Mutating a minibinder against a putative pterin-4-alpha-carbinolamine dehydratase

The starting design is a 93-residue minibinder of strands and helices, with no well-defined position on its target, a putative pterin-4-alpha-carbinolamine dehydratase from Corynebacterium tapiri. Nothing here has been made or assayed, so all structures and effects on binding are predictions.

Target sequence: MPPRLRGMTAEDLGAFEEVDGLLVADFETTDFNQGVKFVVAIGEAADKADHHPDVLLAYNSVTVTLKSHDVDAITSRDHRMARTITELHSAL

Starting design: MKNRAFVFGVELGDGRILEVNIVLKSSGKYSFRAFVQDKNGKYVRVKNPKLQEDFKEFMLKIAKSKEDFKKLSDEEIYEAMQFRVERILKLLQ

Structure prediction before any mutation:
């Protein structure tokens, strides 16, 4: 069967940037407790997707780092999680 | 201007999927990465210098030899990928 293009997705990566092979975003929060709520939401989304970021909770920000460790690179799994996390932040 | 990521799936005919990622960066540069996803969903990165060089030449062609790719439209990227699918697969043999 001849190969062909199965599909295309295009993602605005929002606050995420590529830094040294990682997809990284620094999300502003209004206070520490908003950050805690955001981290809980990220955790729930990560478990559902079976794809987990590194998360740093600070006083007024949450820093999220994504990479697919099985291939030591950014993949579509990271792009999808980045979109999900961006949406979760917008909903705070 | 934000980074824009494009993800393409290409069926390999044996149940595996070739995933191609293109990111257009706000700097005007781009990145290109390719992976094979097996029937169980496991990823293997495709590292092939000829594939990288072939794709660079094609991107320069659609950007009319400008090395600033950030203004390429979604449709231009889709068309570029659609045009190159067979070439990409040949290079992966």
């Amino acid at each position: 069967m001849p190969p062909r293009l199965r599909g295309m997705t295009a993602e605005d990566l929002g606050a995420f940037e590529e830094v040294d092979g990682l997809l990284v975003a620094d999300f502003e929060t209004t206070d520490f407790n908003q950050g805690v709520k955001f981290v809980v939401a990220i955790g729930e989304a990560a478990d559902k997707a079976d794809h987990h970021p590194d998360v740093l909770l600070a006083y007024n920000s949450v820093t999220v780092t994504l990479k697919s460790h099985d291939v030591d690179a950014i993949t579509s799994r990271d792009h999808r999680m980045a979109r999900t996390i961006t949406e979760l932040h917008s909903a705070l | 201007m934000k980074n824009r990521a494009f993800v393409f799936g290409v069926e390999l005919g044996d149940g595996r999927i070739l995933e191609v990622n293109i990111v257009l960066k706000s700097s005007g540069k781009y990145s290109f990465r390719a992976f094979v996803q097996d029937k169980n969903g496991k990823y293997v990165r495709v590292k092939n210098p000829k594939l990288q060089e072939d794709f660079k030449e094609f991107m320069l062609k659609i950007a009319k030899s400008k090395e600033d790719f950030k203004k390429l439209s979604d449709e231009e990227i889709y068309e570029a990928m659609q045009f190159r699918v067979e070439r990409i697969l040949k290079l992966l043999q």

Each design is compared with the current lead, initially the starting design. Mutations are always in the binder, and the residues named as contact partners belong to the target.

The first design combines V23T in the second strand with R33V in the third. Neither original residue has an identifiable partner. The pair is predicted to be deleterious and is dropped. The binder remains unplaced, so contacts cannot explain the loss.

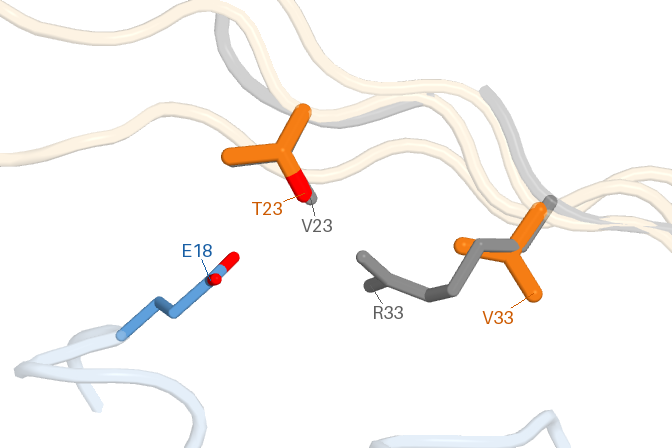
R33V and V23T near target E18, with the old binder laid onto the new pose, old side chains in gray, new ones in orange and target residues in blue. Dashes in these pictures mark polar contacts in a single prediction; the discussion ignores those that don't recur across predictions.

F35Y adds a hydroxyl to a third-strand phenylalanine with no assignable contacts. Binding is predicted to diminish, and F35 stays. Without a reliable pose, the cause is unclear.

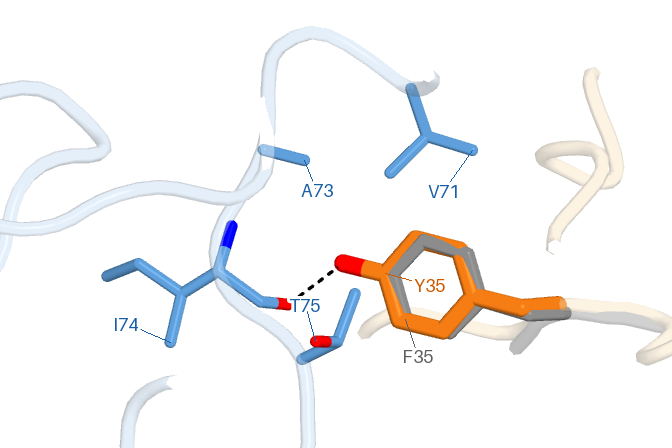
F35Y with target V71, A73, I74 and T75.

In the third helix, M81L replaces a flexible methionine, also without known partners, with a branched leucine. This is predicted to be deleterious and is discarded. Again, no dependable interface offers an explanation.

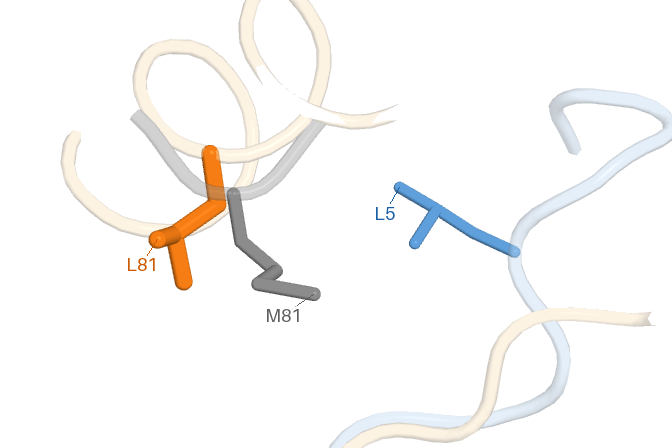
M81L with target L5.

V7I enlarges a first-strand side chain while L89V shrinks one in the third helix, neither having defined contacts beforehand. The predicted effect is neutral, so the current lead stands. This design does find a pose: I7 makes a backbone hydrogen bond with T9 and rests against S76 and H79, while V89 meets P3.

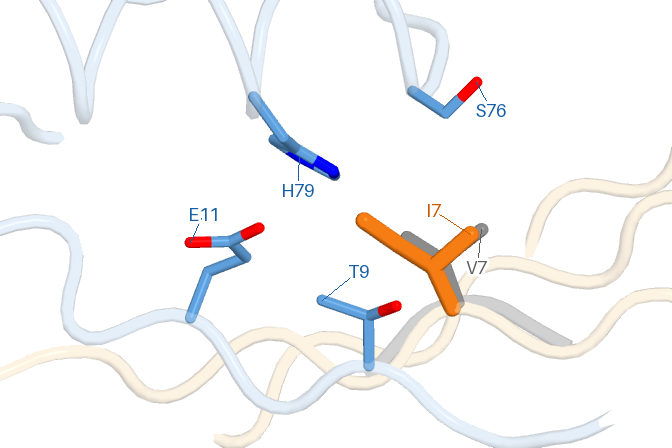
V7I with target T9, E11, S76 and H79.

N21Y puts a large ring in place of a small second-strand amide whose partners are undetermined. It is predicted to diminish binding and is set aside. The placement is too uncertain to show why.

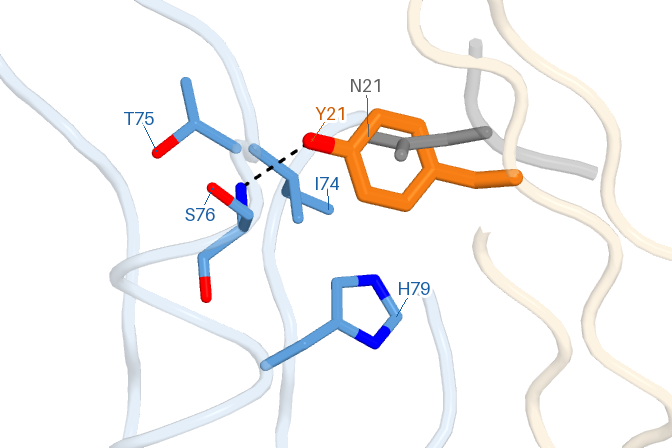
N21Y with target I74, T75, S76 and H79.

G9E gives a side chain to a first-strand glycine with no established contacts. The mutation is predicted to be beneficial, and this design becomes the current lead. The binder now has a defined pose, with E9 forming backbone hydrogen bonds to R6 and G7 and lying against R6. Replacing flexible glycine probably steadies the strand for pairing with the target, and a negative charge may suit the neighboring arginine.

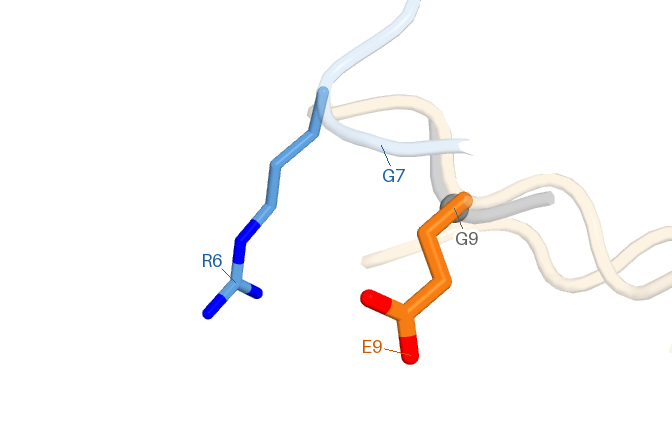
G9E with target R6 and G7.

Next come M1I and E19R. M1, at the binder's tip, has no lasting contact, while second-strand E19 sits against S76 and hydrogen-bonds to it, including to its backbone. Together they are predicted to diminish binding sharply, and neither is kept. The defined pose disappears. Arginine cannot accept hydrogen bonds as glutamate does, which makes E19R the likelier cause, though its effect is not isolated.

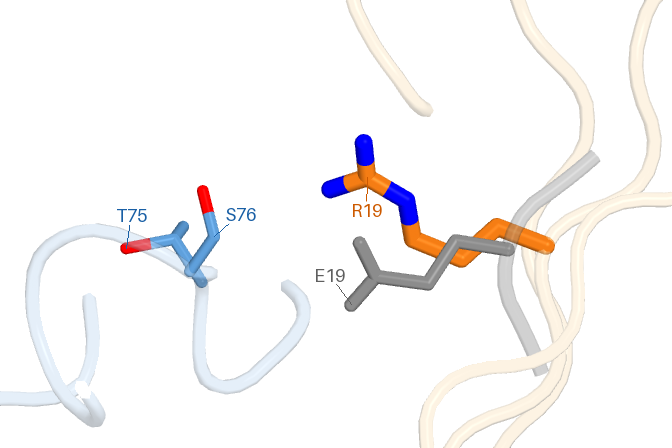
E19R with target T75 and S76.

F35T substitutes a small polar residue for the ring that, in the current lead, covers V71, A73 and T75. It is predicted to be strongly deleterious and is rejected. The binder loses its placement, plausibly because threonine cannot span this largely nonpolar patch. Tyrosine also fared poorly earlier, suggesting that size alone is not enough.

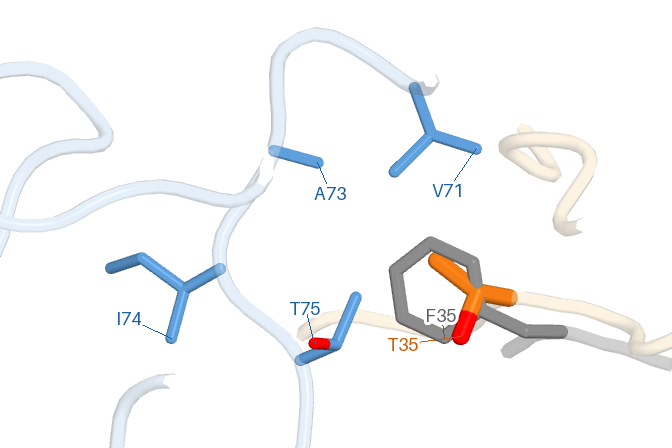
F35T with target V71, A73, I74 and T75.

I17W enlarges a second-strand residue that leans on R6. A large drop in binding is predicted, so I17 remains. No reliable pose survives. Tryptophan can stack with arginine, but here it may be too bulky to fit beside the paired strands.

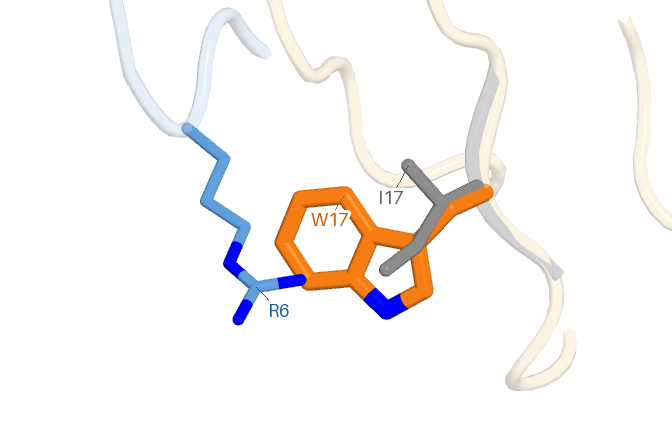
I17W near target R6, with the variant laid onto the earlier design's pose.

M1S alters the free tip, while K25M removes the charge from a second-strand lysine lying against E18. The pair is predicted to boost binding greatly, and both enter the current lead. S1 remains unengaged, and M25 touches E17 as well as E18, although binder N3 loses contact with E17 and binder F8 with L5. Methionine may suit the nonpolar stems of these glutamates, but the two mutations cannot be credited separately.

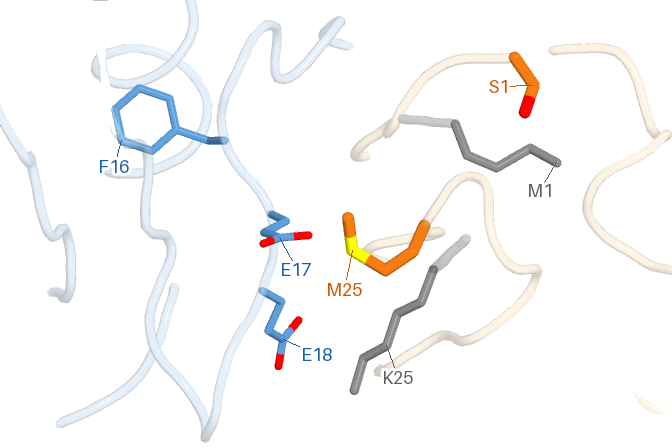
K25M and M1S with target F16, E17 and E18.

R33L replaces a third-strand arginine that forms a salt bridge with E18 and rests on I74. This is predicted to be highly deleterious, and R33 is retained. The pose becomes undefined. Leucine is nonpolar enough for I74 but offers nothing to the charge of E18. The valine tried earlier with V23T also lacked that charge.

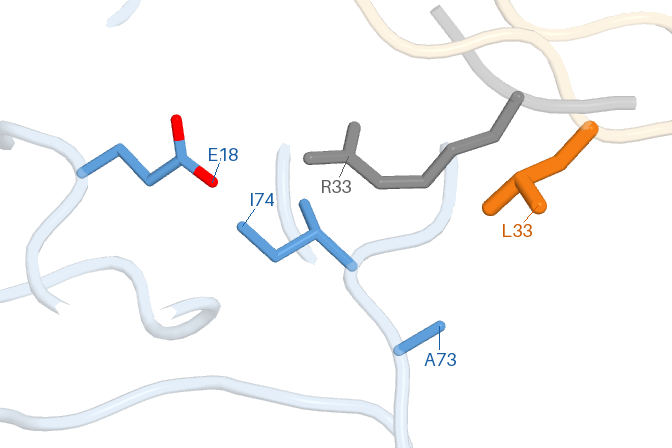
R33L with target E18, A73 and I74.

N3K changes a loop residue that lies against L13, pairs with its backbone and hydrogen-bonds to the backbone of F16. Predicted binding diminishes, leaving the current lead unchanged. K3 keeps the L13 contacts, touches F16 and E17, and hydrogen-bonds to the backbone of G14 instead of F16. The short amide may fit this loop more precisely, despite lysine's wider reach.

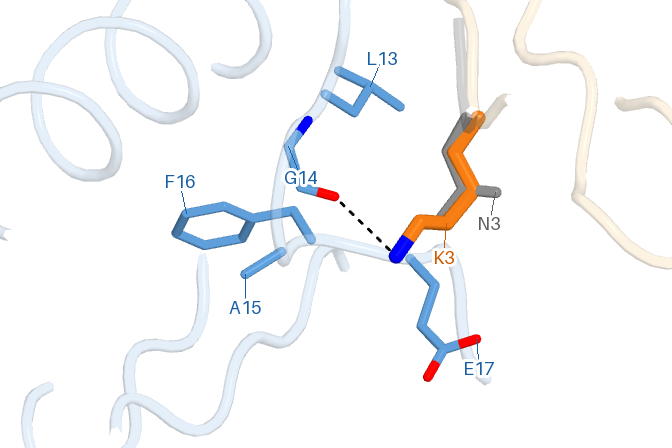
N3K with target L13, G14, A15, F16 and E17.

R4Y and V23R alter the first and second strands. Binder R4 only grazes E11 and L13, and V23 brushes L13, E18 and H79. The combination is predicted to be severely deleterious and is abandoned. Yet Y4 lies along A10, E11 and D12, R23 forms a salt bridge with E18, and the third helix gains contacts with P3 and L5. Meanwhile, binder S31 loses its hydrogen bond to E18 and M25 leaves E17. R23 may disturb a well-fitted area, though R4Y could also be responsible.

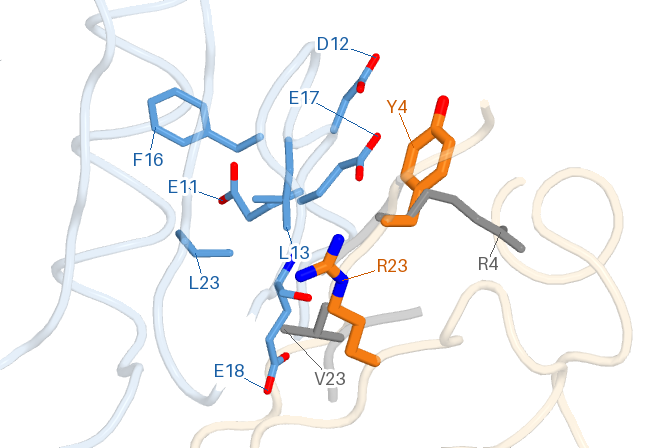
V23R and R4Y with target E11, D12, L13, F16, E17, E18 and L23.

Y78N and L89I both fall in the third helix. Y78 contacts M8 and T9 and hydrogen-bonds to the backbone of A10, while L89 touches P3. The pair is predicted to be neutral and is not adopted. N78 only skims its partners, and I89 still meets P3. The tyrosine's contacts seem dispensable, unless L89I offsets their loss.

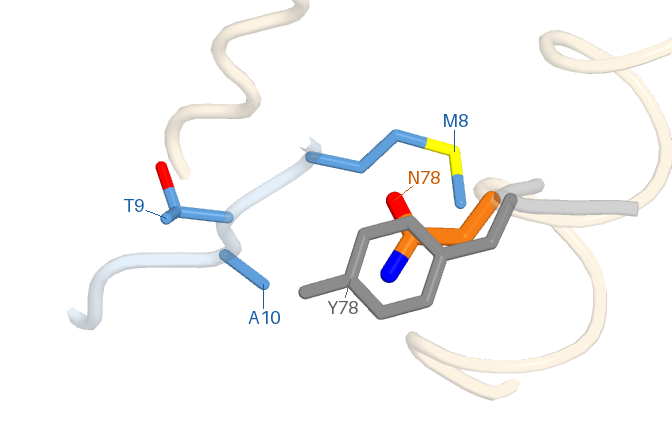
Y78N with target M8, T9 and A10.

F6Y adds a hydroxyl to a first-strand ring resting on A10. The predicted effect is neutral, and F6 stays. Y6 makes the same contact, so the ring probably does the work and the hydroxyl is merely tolerated.

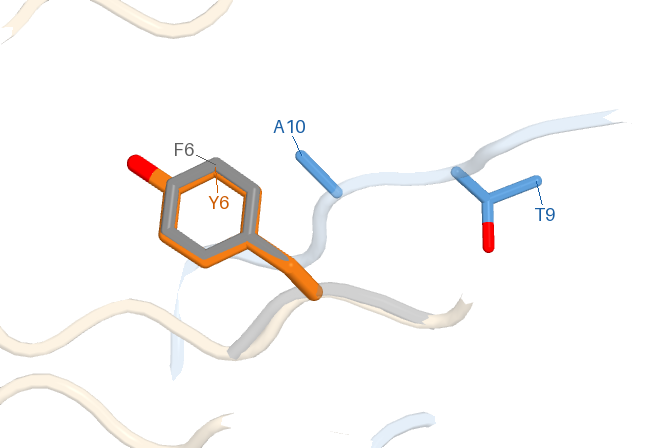
F6Y with target T9 and A10.

L12I changes a loop residue that grazes M1 and P3, and L89K puts a charge where leucine meets P3. They are predicted to diminish binding, and both are dropped. Neither new residue keeps a stable contact. Binder E11 gains a salt bridge with R6, and F8 and Y78 reach L5, but E19 loses its packing and backbone bond with S76, and Y43 leaves T75. Lysine may suit the nonpolar proline poorly, although either mutation could drive this shift.

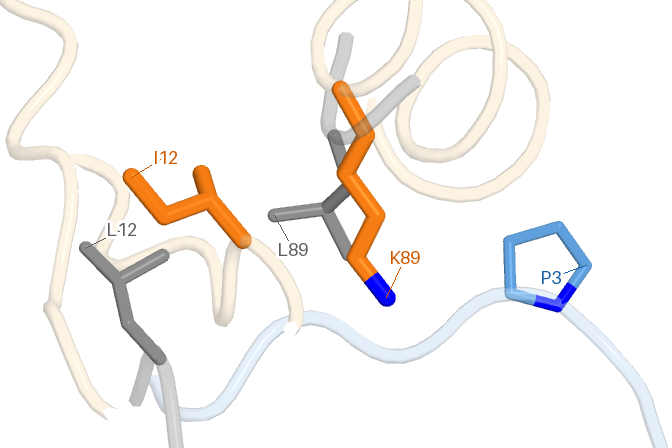
L89K and L12I with target P3.

V7T swaps a methyl for a hydroxyl on a first-strand residue that pairs with the backbone of T9 and sits against S76. It is predicted to be beneficial and joins the current lead. T7 keeps both contacts and adds a hydrogen bond to H79, while binder F35 gains contact with I74. Threonine probably helps by keeping valine's strand-friendly shape while offering histidine a polar partner, which the earlier isoleucine could not.

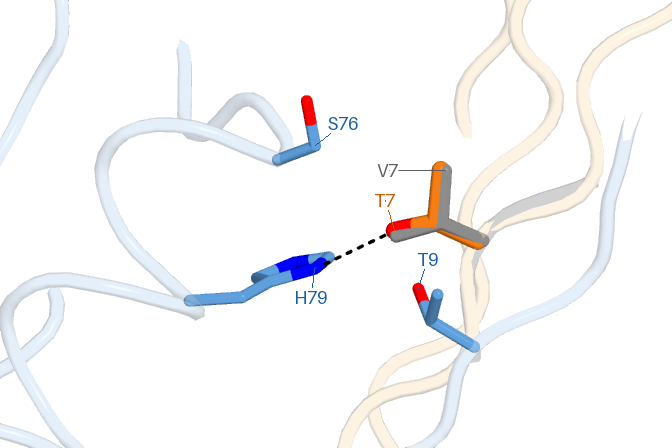
V7T with target T9, S76 and H79.

The best design overall carries M1S, V7T, G9E and K25M. It has a confidently modelled interface and is predicted to bind far better than the start.

Final sequence: SKNRAFTFEVELGDGRILEVNIVLMSSGKYSFRAFVQDKNGKYVRVKNPKLQEDFKEFMLKIAKSKEDFKKLSDEEIYEAMQFRVERILKLLQ

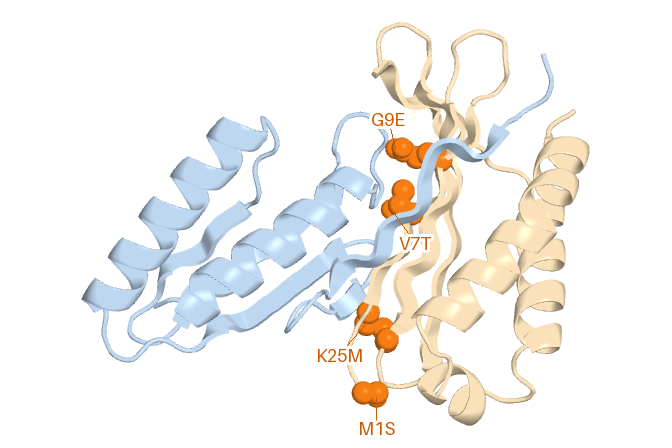
The final complex, with the target in pale blue, the binder in pale orange and side chains that differ from the start as orange spheres.

The predictions favor a binder that pairs its backbone with the target's R4 to L13 stretch, here through N3, A5, T7, E9 and E11. Along that edge they prefer asparagine to lysine at binder position 3, a small hydroxyl-bearing side chain at 7 for H79, and glutamate over glycine at 9. Either phenylalanine or tyrosine serves at 6.

Beside the paired strands, they favor phenylalanine at 35 over the target's V71 to T75 patch, arginine at 33 for E18, and a compact nonpolar residue at 17 against R6. Glutamate at 19 for S76, methionine at 25 for E17 and a nonpolar residue at 89 for P3 also look suitable, though these were changed only in pairs. The modelled results argue against shrinking F35, removing the charge of R33 or adding bulk at 17, and against assuming that extra contacts help when they displace existing hydrogen bonds.